The target is a Vibrio protein containing an ABC-type transport auxiliary lipoprotein component domain.

Target sequence: MKKWLVFSLVALAGCSATPPASQLYVLPAPEATVRAPQTAPILVVRPVELAPYLDSAGLVYRTSDTQVIQTRQNLWAQNLSAQLTQRLVADLRSKQSQYWPVQLNPVMTSRGQPMLLVRVEQFNGSYTGNADISGEWTLVDAEGQIQQTQAFRHSVPLDSGGYPALVEALAQGFQQVTSQIAQTL

Starting minibinder sequence: MSEEEIRRRRAELLRRAEELLREAARRGDKRLARRVSMLIEALKDSADDDEAYEAVARRLRELIRSR

Here is the predicted structure of the unmutated complex.
């Protein structure tokens, strides 16, 4: 008696398209000098405002005087405005004592409090081999009067190639911004 | 233009940019080295976006011609 065993191996046809891996970045943590809350007046820090082209998951790179790209594989792990606002509050707490900076809390009112507004126009790598950081900050007093407006512009050379070096240079440039603010308050 | 020709031209641009980077390093031209190094990384990031790729590639080609 013959046995016919037809064993058909059904090949599972799977075309697996793996997208390119994305790299996720955070700004480096500030140098930690934690100070207890002071008796200094509260300074309400509003979320850092970004130029619209900076409000993206991708890091931004300037390819000419008039053109930028938003990178596709090198991304912020956290919203850029949120990161900058956290850094701003932390840096001002460590760098000056005229005010106690706090982020605007949804359950608090900002009535009768001085306020810091920061707008970032550039926060990008550049074809020139630098990171560009620029914008403006405004101090508003408790009565709603503008006390001071200052522009900032920093160009930080990249120490080494690649997007990790760009993130470090952007962080250094923002530290210069927060130092300028702290010195002027 | 075929996809094979596009890939060959892109590989050639990358090779020439890397040679320029090595030349800048040999000469101690740190400004050029920083510019070329970052443009190479941006070129690689832009591989899936023809418009972004060409914006970066144009800048690299200018540096290669003007060395």
């Amino acid at each position: 008696m013959k046995k016919w065993l037809v064993f058909s191996l059904v090949a599972l046809a799977g075309c697996s398209a793996t997208p390119p891996a994305s790299q996720l970045y955070v700004l480096p943590a500030p140098e930690a000098t934690v100070r207890a809350p002071q008796t200094a007046p509260i300074l309400v820090v509003r979320p850092v405002e970004l130029a619209p082209y900076l409000d993206s998951a991708g890091l931004v790179y300037r390819t000419s005087d008039t053109q930028v790209i938003q990178t596709r594989q090198n991304l912020w792990a956290q919203n850029l405005s949120a990161q900058l606002t956290q850094r701003l509050v932390a840096d001002l707490r460590s760098k000056q004592s005229q005010y106690w900076p706090v982020q605007l809390n949804p359950v608090m009112t900002s009535r009768g409090q001085p306020m810091l507004l920061v707008r970032v126009e550039q926060f990008n790598g550049s074809y020139t081999g630098n990171a560009d950081i620029s914008g403006e900050w405004t101090l508003v007093d408790a009565e709603g009067q503008i006390q001071q407006t200052q522009a900032f512009r920093h160009s930080v050379p990249l120490d080494s190639g690649g997007y990790p070096a760009l993130v470090e240079a952007l962080a250094q440039g923002f530290q210069q911004v927060t130092s300028q603010i702290a010195q002027t308050l | 233009m075929s996809e094979e020709e596009i890939r060959r031209r892109r590989a050639e641009l990358l090779r020439r940019a890397e040679e320029l980077l090595r030349e800048a390093a040999r000469r101690g031209d740190k400004r050029l080295a920083r510019r070329v190094s970052m443009l190479i990384e941006a070129l690689k990031d832009s591989a899936d976006d023809d418009e972004a790729y060409e914006a970066v590639a144009r800048r690299l080609r200018e540096l290669i011609r003007s060395r």

All structures and effects described here are predictions from a structural model, plausible but not verified by measurement.

## A55L

The starting design is the first template. A55L enlarges an alanine in the binder's third helix that rests against target T63. The mutation is predicted to be neutral and is not kept. Leucine also reaches target Q67, but this extra contact with a polar neighbor apparently adds little.

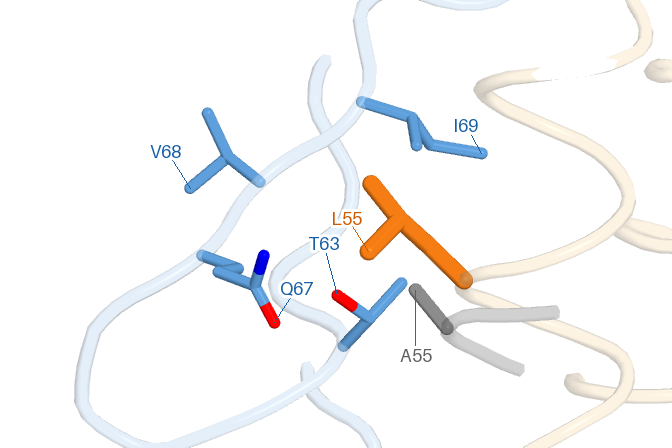
A55L beside target T63, Q67 and I69, with the old side chain in gray, the new one in orange and target residues in blue. These views use one predicted model apiece and draw its polar contacts as dashes; the text counts only contacts that most of the models share.

## D45Q

Binder D45, in the second helix, touches target T71 and Y163 and hydrogen-bonds to N74 and the backbone of R72 and Q73. D45Q is strongly disfavored by the calculation, which finds no reliable binding arrangement. A short carboxylate is well suited to accepting hydrogen bonds from a loop's backbone, and the longer, neutral glutamine probably cannot reproduce that fit.

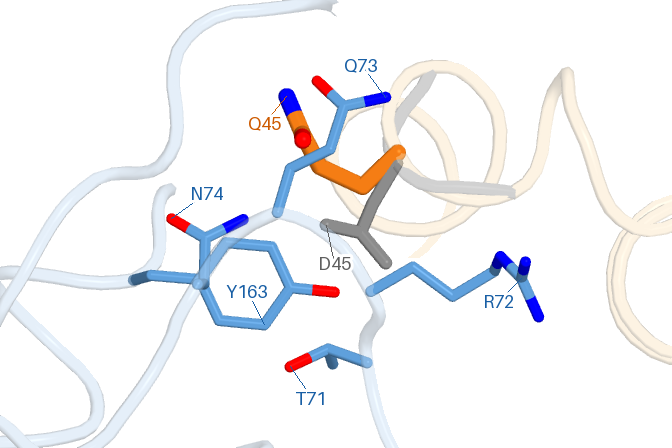
D45Q, overlaid on the earlier design's pose, near target T71 to N74 and Y163.

## D45L/R58S

This variant puts leucine in place of the same hydrogen-bonding aspartate and shortens binder R58, which only grazes target Q67. A large loss is predicted, with no dependable placement of the binder. Leucine's side chain cannot form hydrogen bonds, making D45L the likelier cause, although R58S is not tested separately.

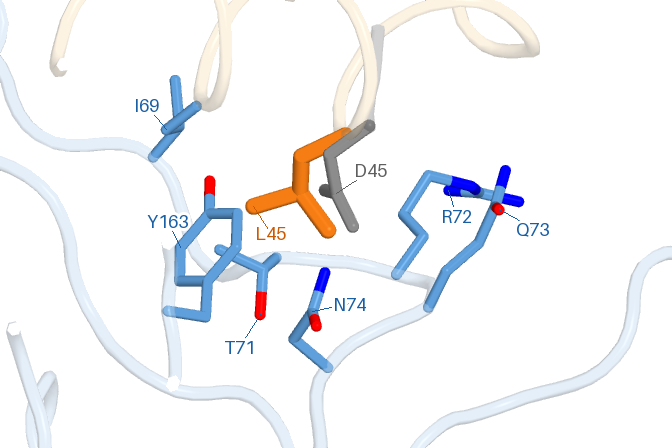
D45L, overlaid on the earlier design's pose, near target I69, T71 to N74 and Y163.

## R34L/R35P/D48N/R58M

In the binder's second helix, R34 lies against target P157 and L158, and R35 against T128. Binder D48 brushes target R72 and Q73, as R58 does Q67. Replacing all four is predicted to be highly deleterious, and no convincing complex emerges. Proline may distort the helix that carries much of the interface, but the mutations cannot be judged individually.

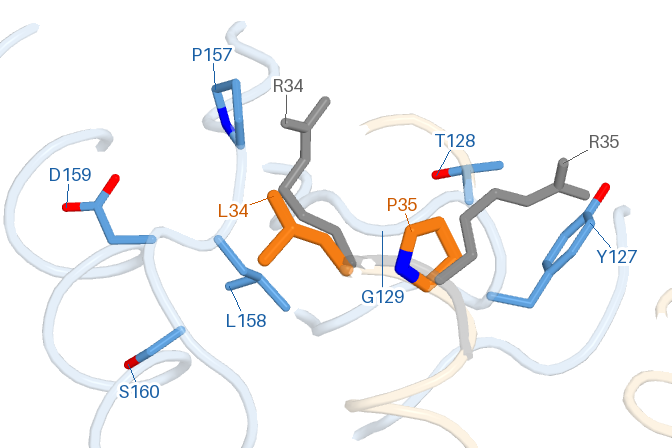
R34L/R35P, overlaid on the earlier design's pose, near target Y127 to G129 and P157 to S160.

## A52G

Binder A52, in the third helix, sets its methyl group against target I69. The calculation disfavors A52G. Glycine hardly reaches I69, so the variant probably gives up a useful hydrophobic contact, and the added flexibility may also weaken the helix.

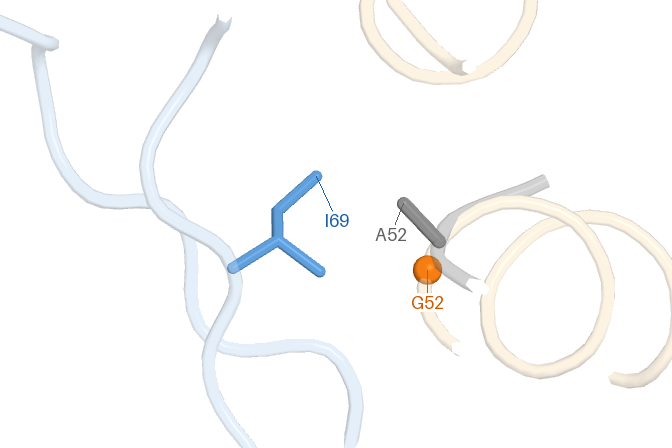
A52G next to target I69.

## D48R/L63M

D48R reverses the charge of a binder loop residue in slight contact with target R72 and Q73, while L63M alters a third-helix residue with no persistent target contact. The pair is predicted to be beneficial and becomes the template. R48 only skims R72, M63 still has no steady partner, and binder M38 gains contact with target G161. These small changes neither explain the gain nor show which mutation supplies it.

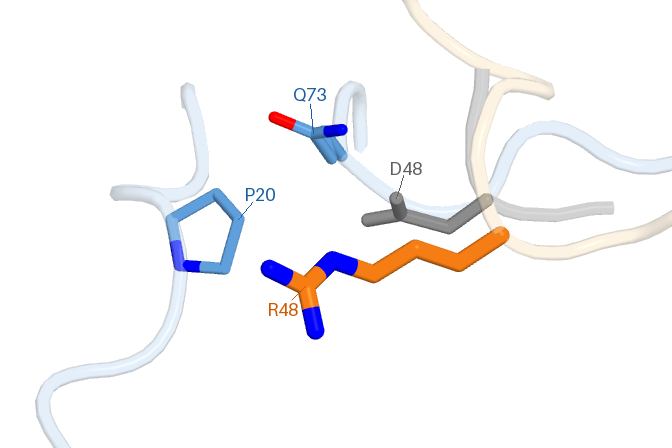
D48R near target P20 and Q73.

## A42G/D45E

A42G removes the binder methyl group facing target Y61. D45E lengthens the aspartate, which in this template hydrogen-bonds to the target backbone from R72 to N74 and to the N74 side chain. The result is a large predicted loss, with the binder's position left uncertain. Keeping the charge is not enough here: glutamate may overshoot the loop, and glycine may add damage of its own.

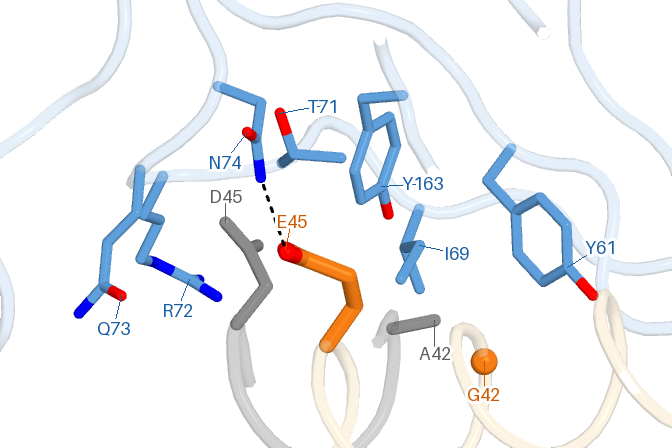
A42G/D45E near target Y61, I69, T71 to N74 and Y163.

## E41D

Binder E41, in the second helix, leans on target Y163. Shortening it to aspartate is predicted to be strongly deleterious. D41 keeps that contact and adds a hydrogen bond to the target G162 backbone, but binder R34 trades D159 and S160 for L158, and M38 loses G161. The new bond may come at the cost of a poorer fit along this target loop, and aspartate is also a weaker helix former.

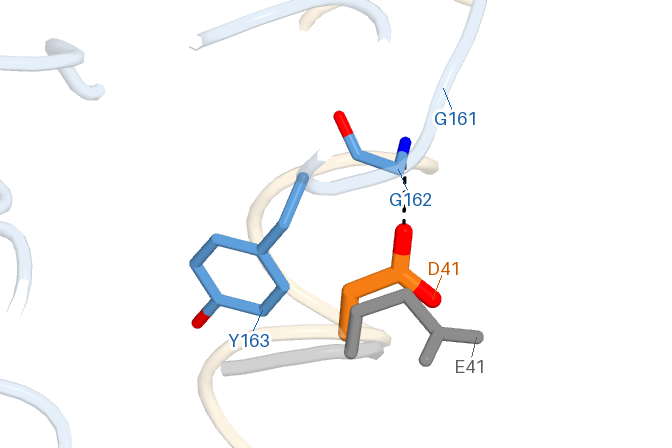
E41D beside target G161, G162 and Y163.

## A42L/R48D/A55L/R59A

In the template, binder A42 touches target Y61, R48 skims R72, and A55 meets T63 and Q67. Binder R59, in the third helix, hydrogen-bonds to the T63 backbone and rests on Y127. Changing all four is predicted to be neutral, so the template stands. L42 adds target Y163 and L55 adds I69, whereas A59 loses both the hydrogen bond and Y127, and binder M38 loses L158. Better hydrophobic packing may offset these losses.

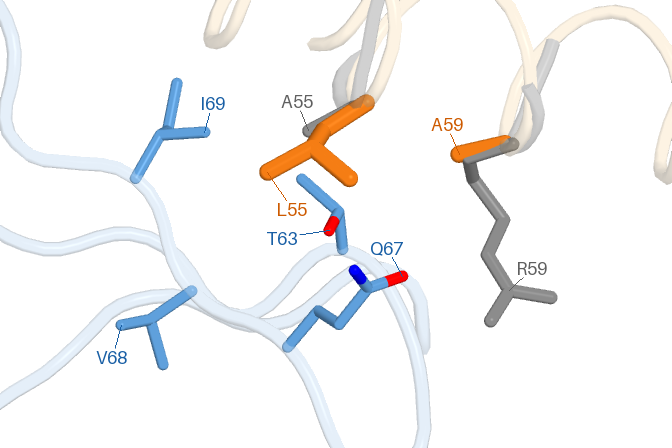
A55L/R59A, with the old binder overlaid on the new pose, near target T63 and Q67 to I69.

## S46T/R59K

Binder S46 makes marginal contact with target I69, and R59 links the T63 backbone with Y127. This pair of conservative mutations gives a predicted loss. T46 remains marginal, while K59 keeps Y127 but lacks the hydrogen bond, and binder M38 loses target G161. The missing bond may matter when no new packing replaces it, though threonine could also contribute.

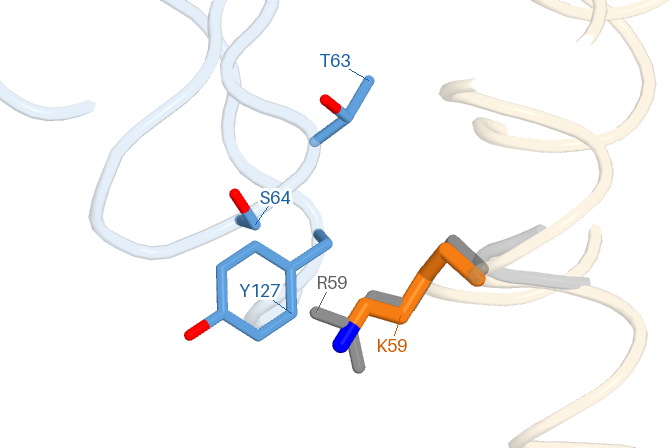
R59K near target T63, S64 and Y127.

## R34H/D45A

Binder R34 now hydrogen-bonds to the target L158 backbone and touches D159 and S160, while D45 holds the R72 to N74 loop. The calculation strongly disfavors replacing them with histidine and alanine, and cannot settle on a complex. Removing the carboxylate is the probable cause, given the earlier results at position 45, and the effect of histidine remains unknown.

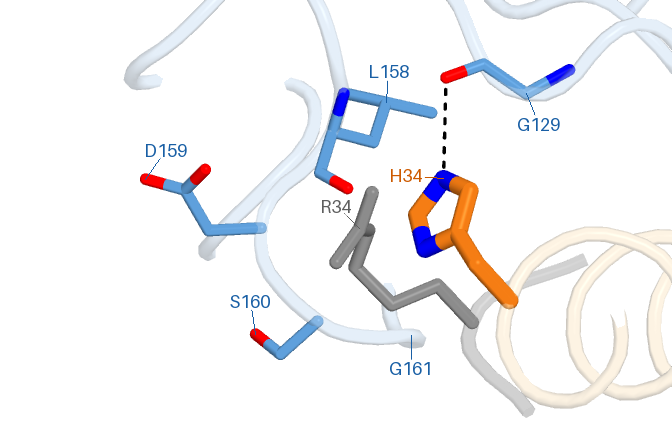
R34H near target G129 and L158 to G161.

## M38Y/E41D/V56A/R59A

Binder M38, in the second helix, nestles among target Y61, L158 and G161 to Y163. The variant also replaces E41 beside Y163, V56 at the fringe of T63 and I69, and R59 with its bond to T63. A large loss is predicted. Y38 hydrogen-bonds to the S160 and G162 backbone but leaves Y163, the R59 bond disappears, and binder D45 loses its bond to the N74 backbone. A rigid ring may fit less well than flexible methionine, but E41D alone could account for the outcome.

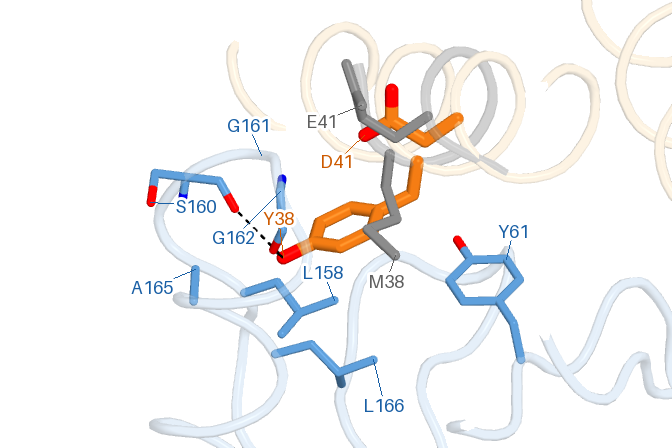
M38Y/E41D near target Y61, L158, S160 to G162 and L166.

## R34Y

R34Y replaces the binder arginine that bonds to the target L158 backbone and lies along D159 and S160. The calculation favors this variant, which becomes the template. Y34 keeps both packing partners and bonds to the D159 backbone instead. Nearby, binder R31 gains hydrogen bonds to target N130 and the G129 backbone. An uncharged side chain may seat better on this loop and let R31 engage.

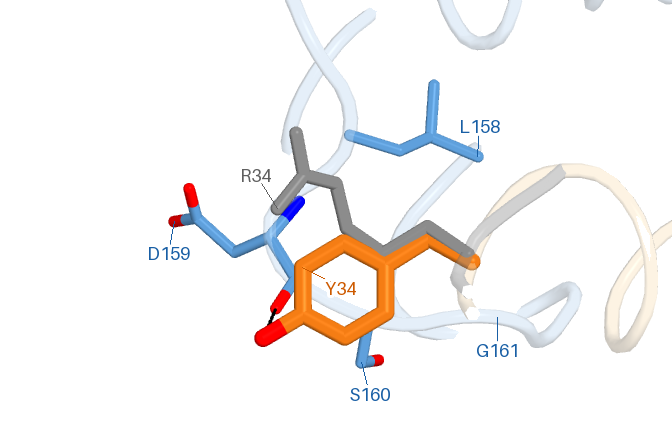
R34Y beside target L158 to G161.

## R35S/E41Y

Binder R35 hydrogen-bonds to the target Y127 backbone and lies across T128 and G129, and E41 touches Y163. Their joint replacement is predicted to be severely deleterious. S35 retains the bond but loses T128 and G129, while Y41 spreads over G161 to Y163. Binder R31 loses G129, and D45 its bond to the N74 backbone. Despite some new contacts elsewhere, either mutation may displace the helix from its polar anchors.

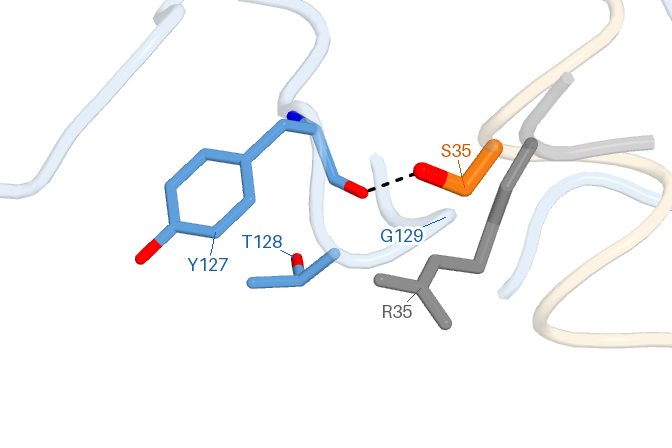
R35S near target Y127, T128 and G129.

## A42I

A42I puts a branched side chain where the binder's alanine meets target Y61. On this template, it brings a large predicted loss. Isoleucine keeps Y61 and reaches I69, but binder D45, a helical turn away, loses its hydrogen bond to the N74 backbone. In these surroundings, the extra bulk may nudge the aspartate out of position.

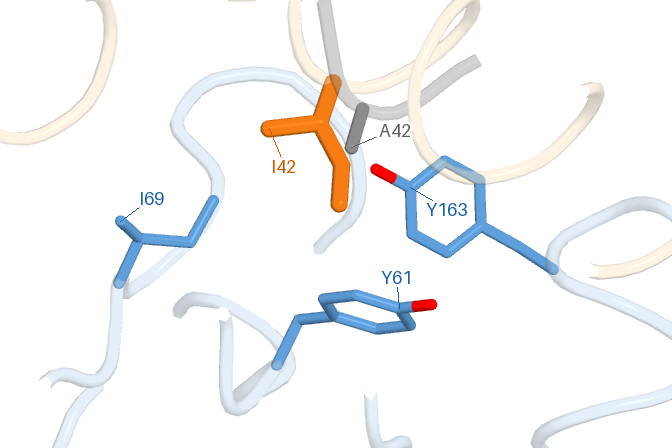
A42I among target Y61, I69 and Y163.

## R31Y/R35L/D49Q/A55V

Binder R31 and R35, both in the second helix, hydrogen-bond along the target's Y127 to N130 segment. Binder D49, in a loop, forms a salt bridge with target R72, and A55 touches T63 and Q67. The combined variant is heavily disfavored by the calculation and has no trustworthy bound structure. Stripping charged groups from two separate patches is a plausible cause, but no single mutation can be blamed.

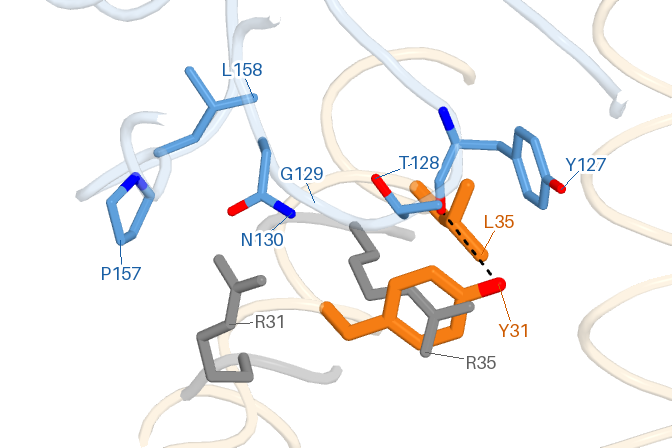
R31Y/R35L near target Y127 to N130, P157 and L158.

## D45T/A55H/V56Y/R59W

D45T replaces the binder carboxylate at the target's R72 to N74 loop. The other mutations place aromatic rings on the third helix, where A55, V56 and R59 face target T63 and its surroundings. The predicted loss is large, and the binding mode is unresolved. Threonine probably cannot sustain the aspartate's hydrogen bonds, and the rings may crowd the interface.

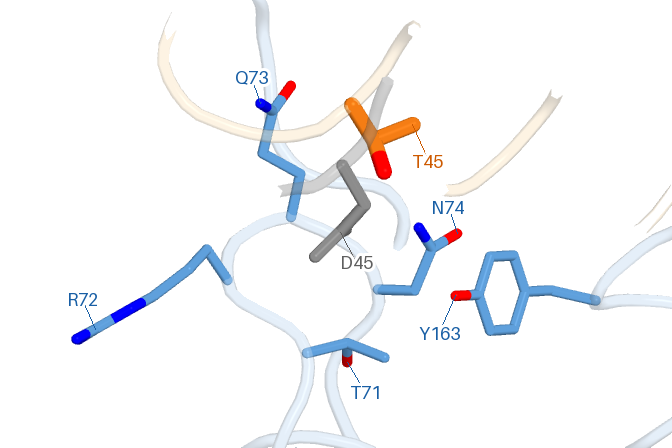
D45T, overlaid on the earlier design's pose, near target T71 to N74 and Y163.

## L13A/Y34I/A42I/A55L

Binder L13, in the first helix, has no lasting target contact. Y34 lies along target D159 and S160 and bonds to the D159 backbone, A42 meets Y61, and A55 meets T63 and Q67. Together, the four mutations yield a predicted gain and are kept. I34 rests on target L158 and S160, I42 spans Y61, I69 and Y163, and L55 adds I69. Binder R31 exchanges its backbone partner T128 for L158, and E41 leaves Y163.

Unlike with A42I alone, binder D45 keeps its bond to the N74 backbone. The accompanying mutations may let the helix accommodate isoleucine, though none can be credited individually.

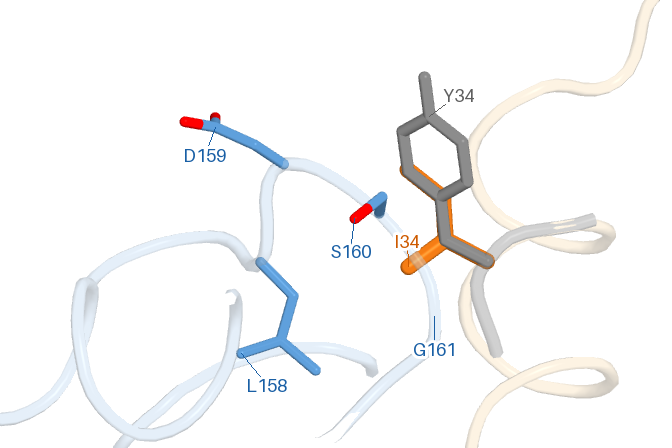
Y34I beside target L158 to G161.

## What the target asks of a binder

The best design carries L13A/R34I/A42I/D48R/A55L/L63M relative to the start. It is strongly favored over the starting design by the calculation, and its interface is predicted with confidence.

Final sequence: MSEEEIRRRRAEALRRAEELLREAARRGDKRLAIRVSMLIEILKDSARDDEAYELVARRLREMIRSR

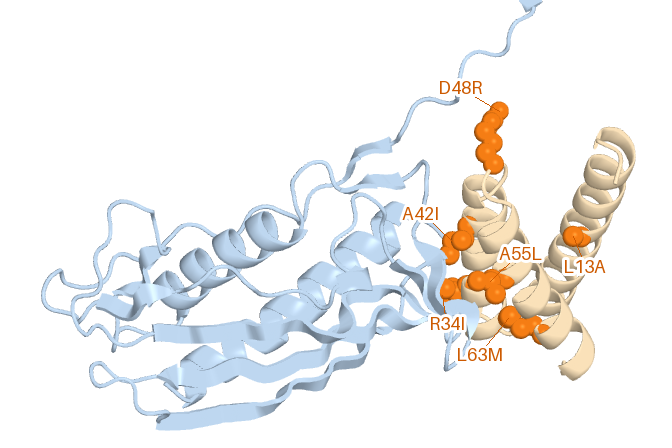
The final complex, with the target in pale blue, the binder in pale orange and side chains that differ from the start as orange spheres.

The predictions favor, above all, aspartate at binder position 45, hydrogen-bonded to the target's R72 to N74 loop. Every variant replacing it suffers a large predicted loss. The best design also retains binder D49 opposite target R72, and arginines at 31, 35 and 59 that bond to the target backbone. The evidence for these comes from combined mutations, and R59 can be given up in at least one setting.

Between these polar anchors, the predictions favor hydrophobic side chains: binder M38, L39 and I42 around target Y61, and A52 and L55 against I69. At binder position 34, tyrosine is preferred to arginine, and isoleucine serves in the final combination. Extra bulk at 42 appears to be tolerated only with suitable accompanying changes, and leucine at 55 is neutral alone.

The calculations argue against glycine at binder position 52, aspartate at 41 and, less directly, proline within the second helix. A new contact is unlikely to help if it disturbs the hydrogen bonds of D45.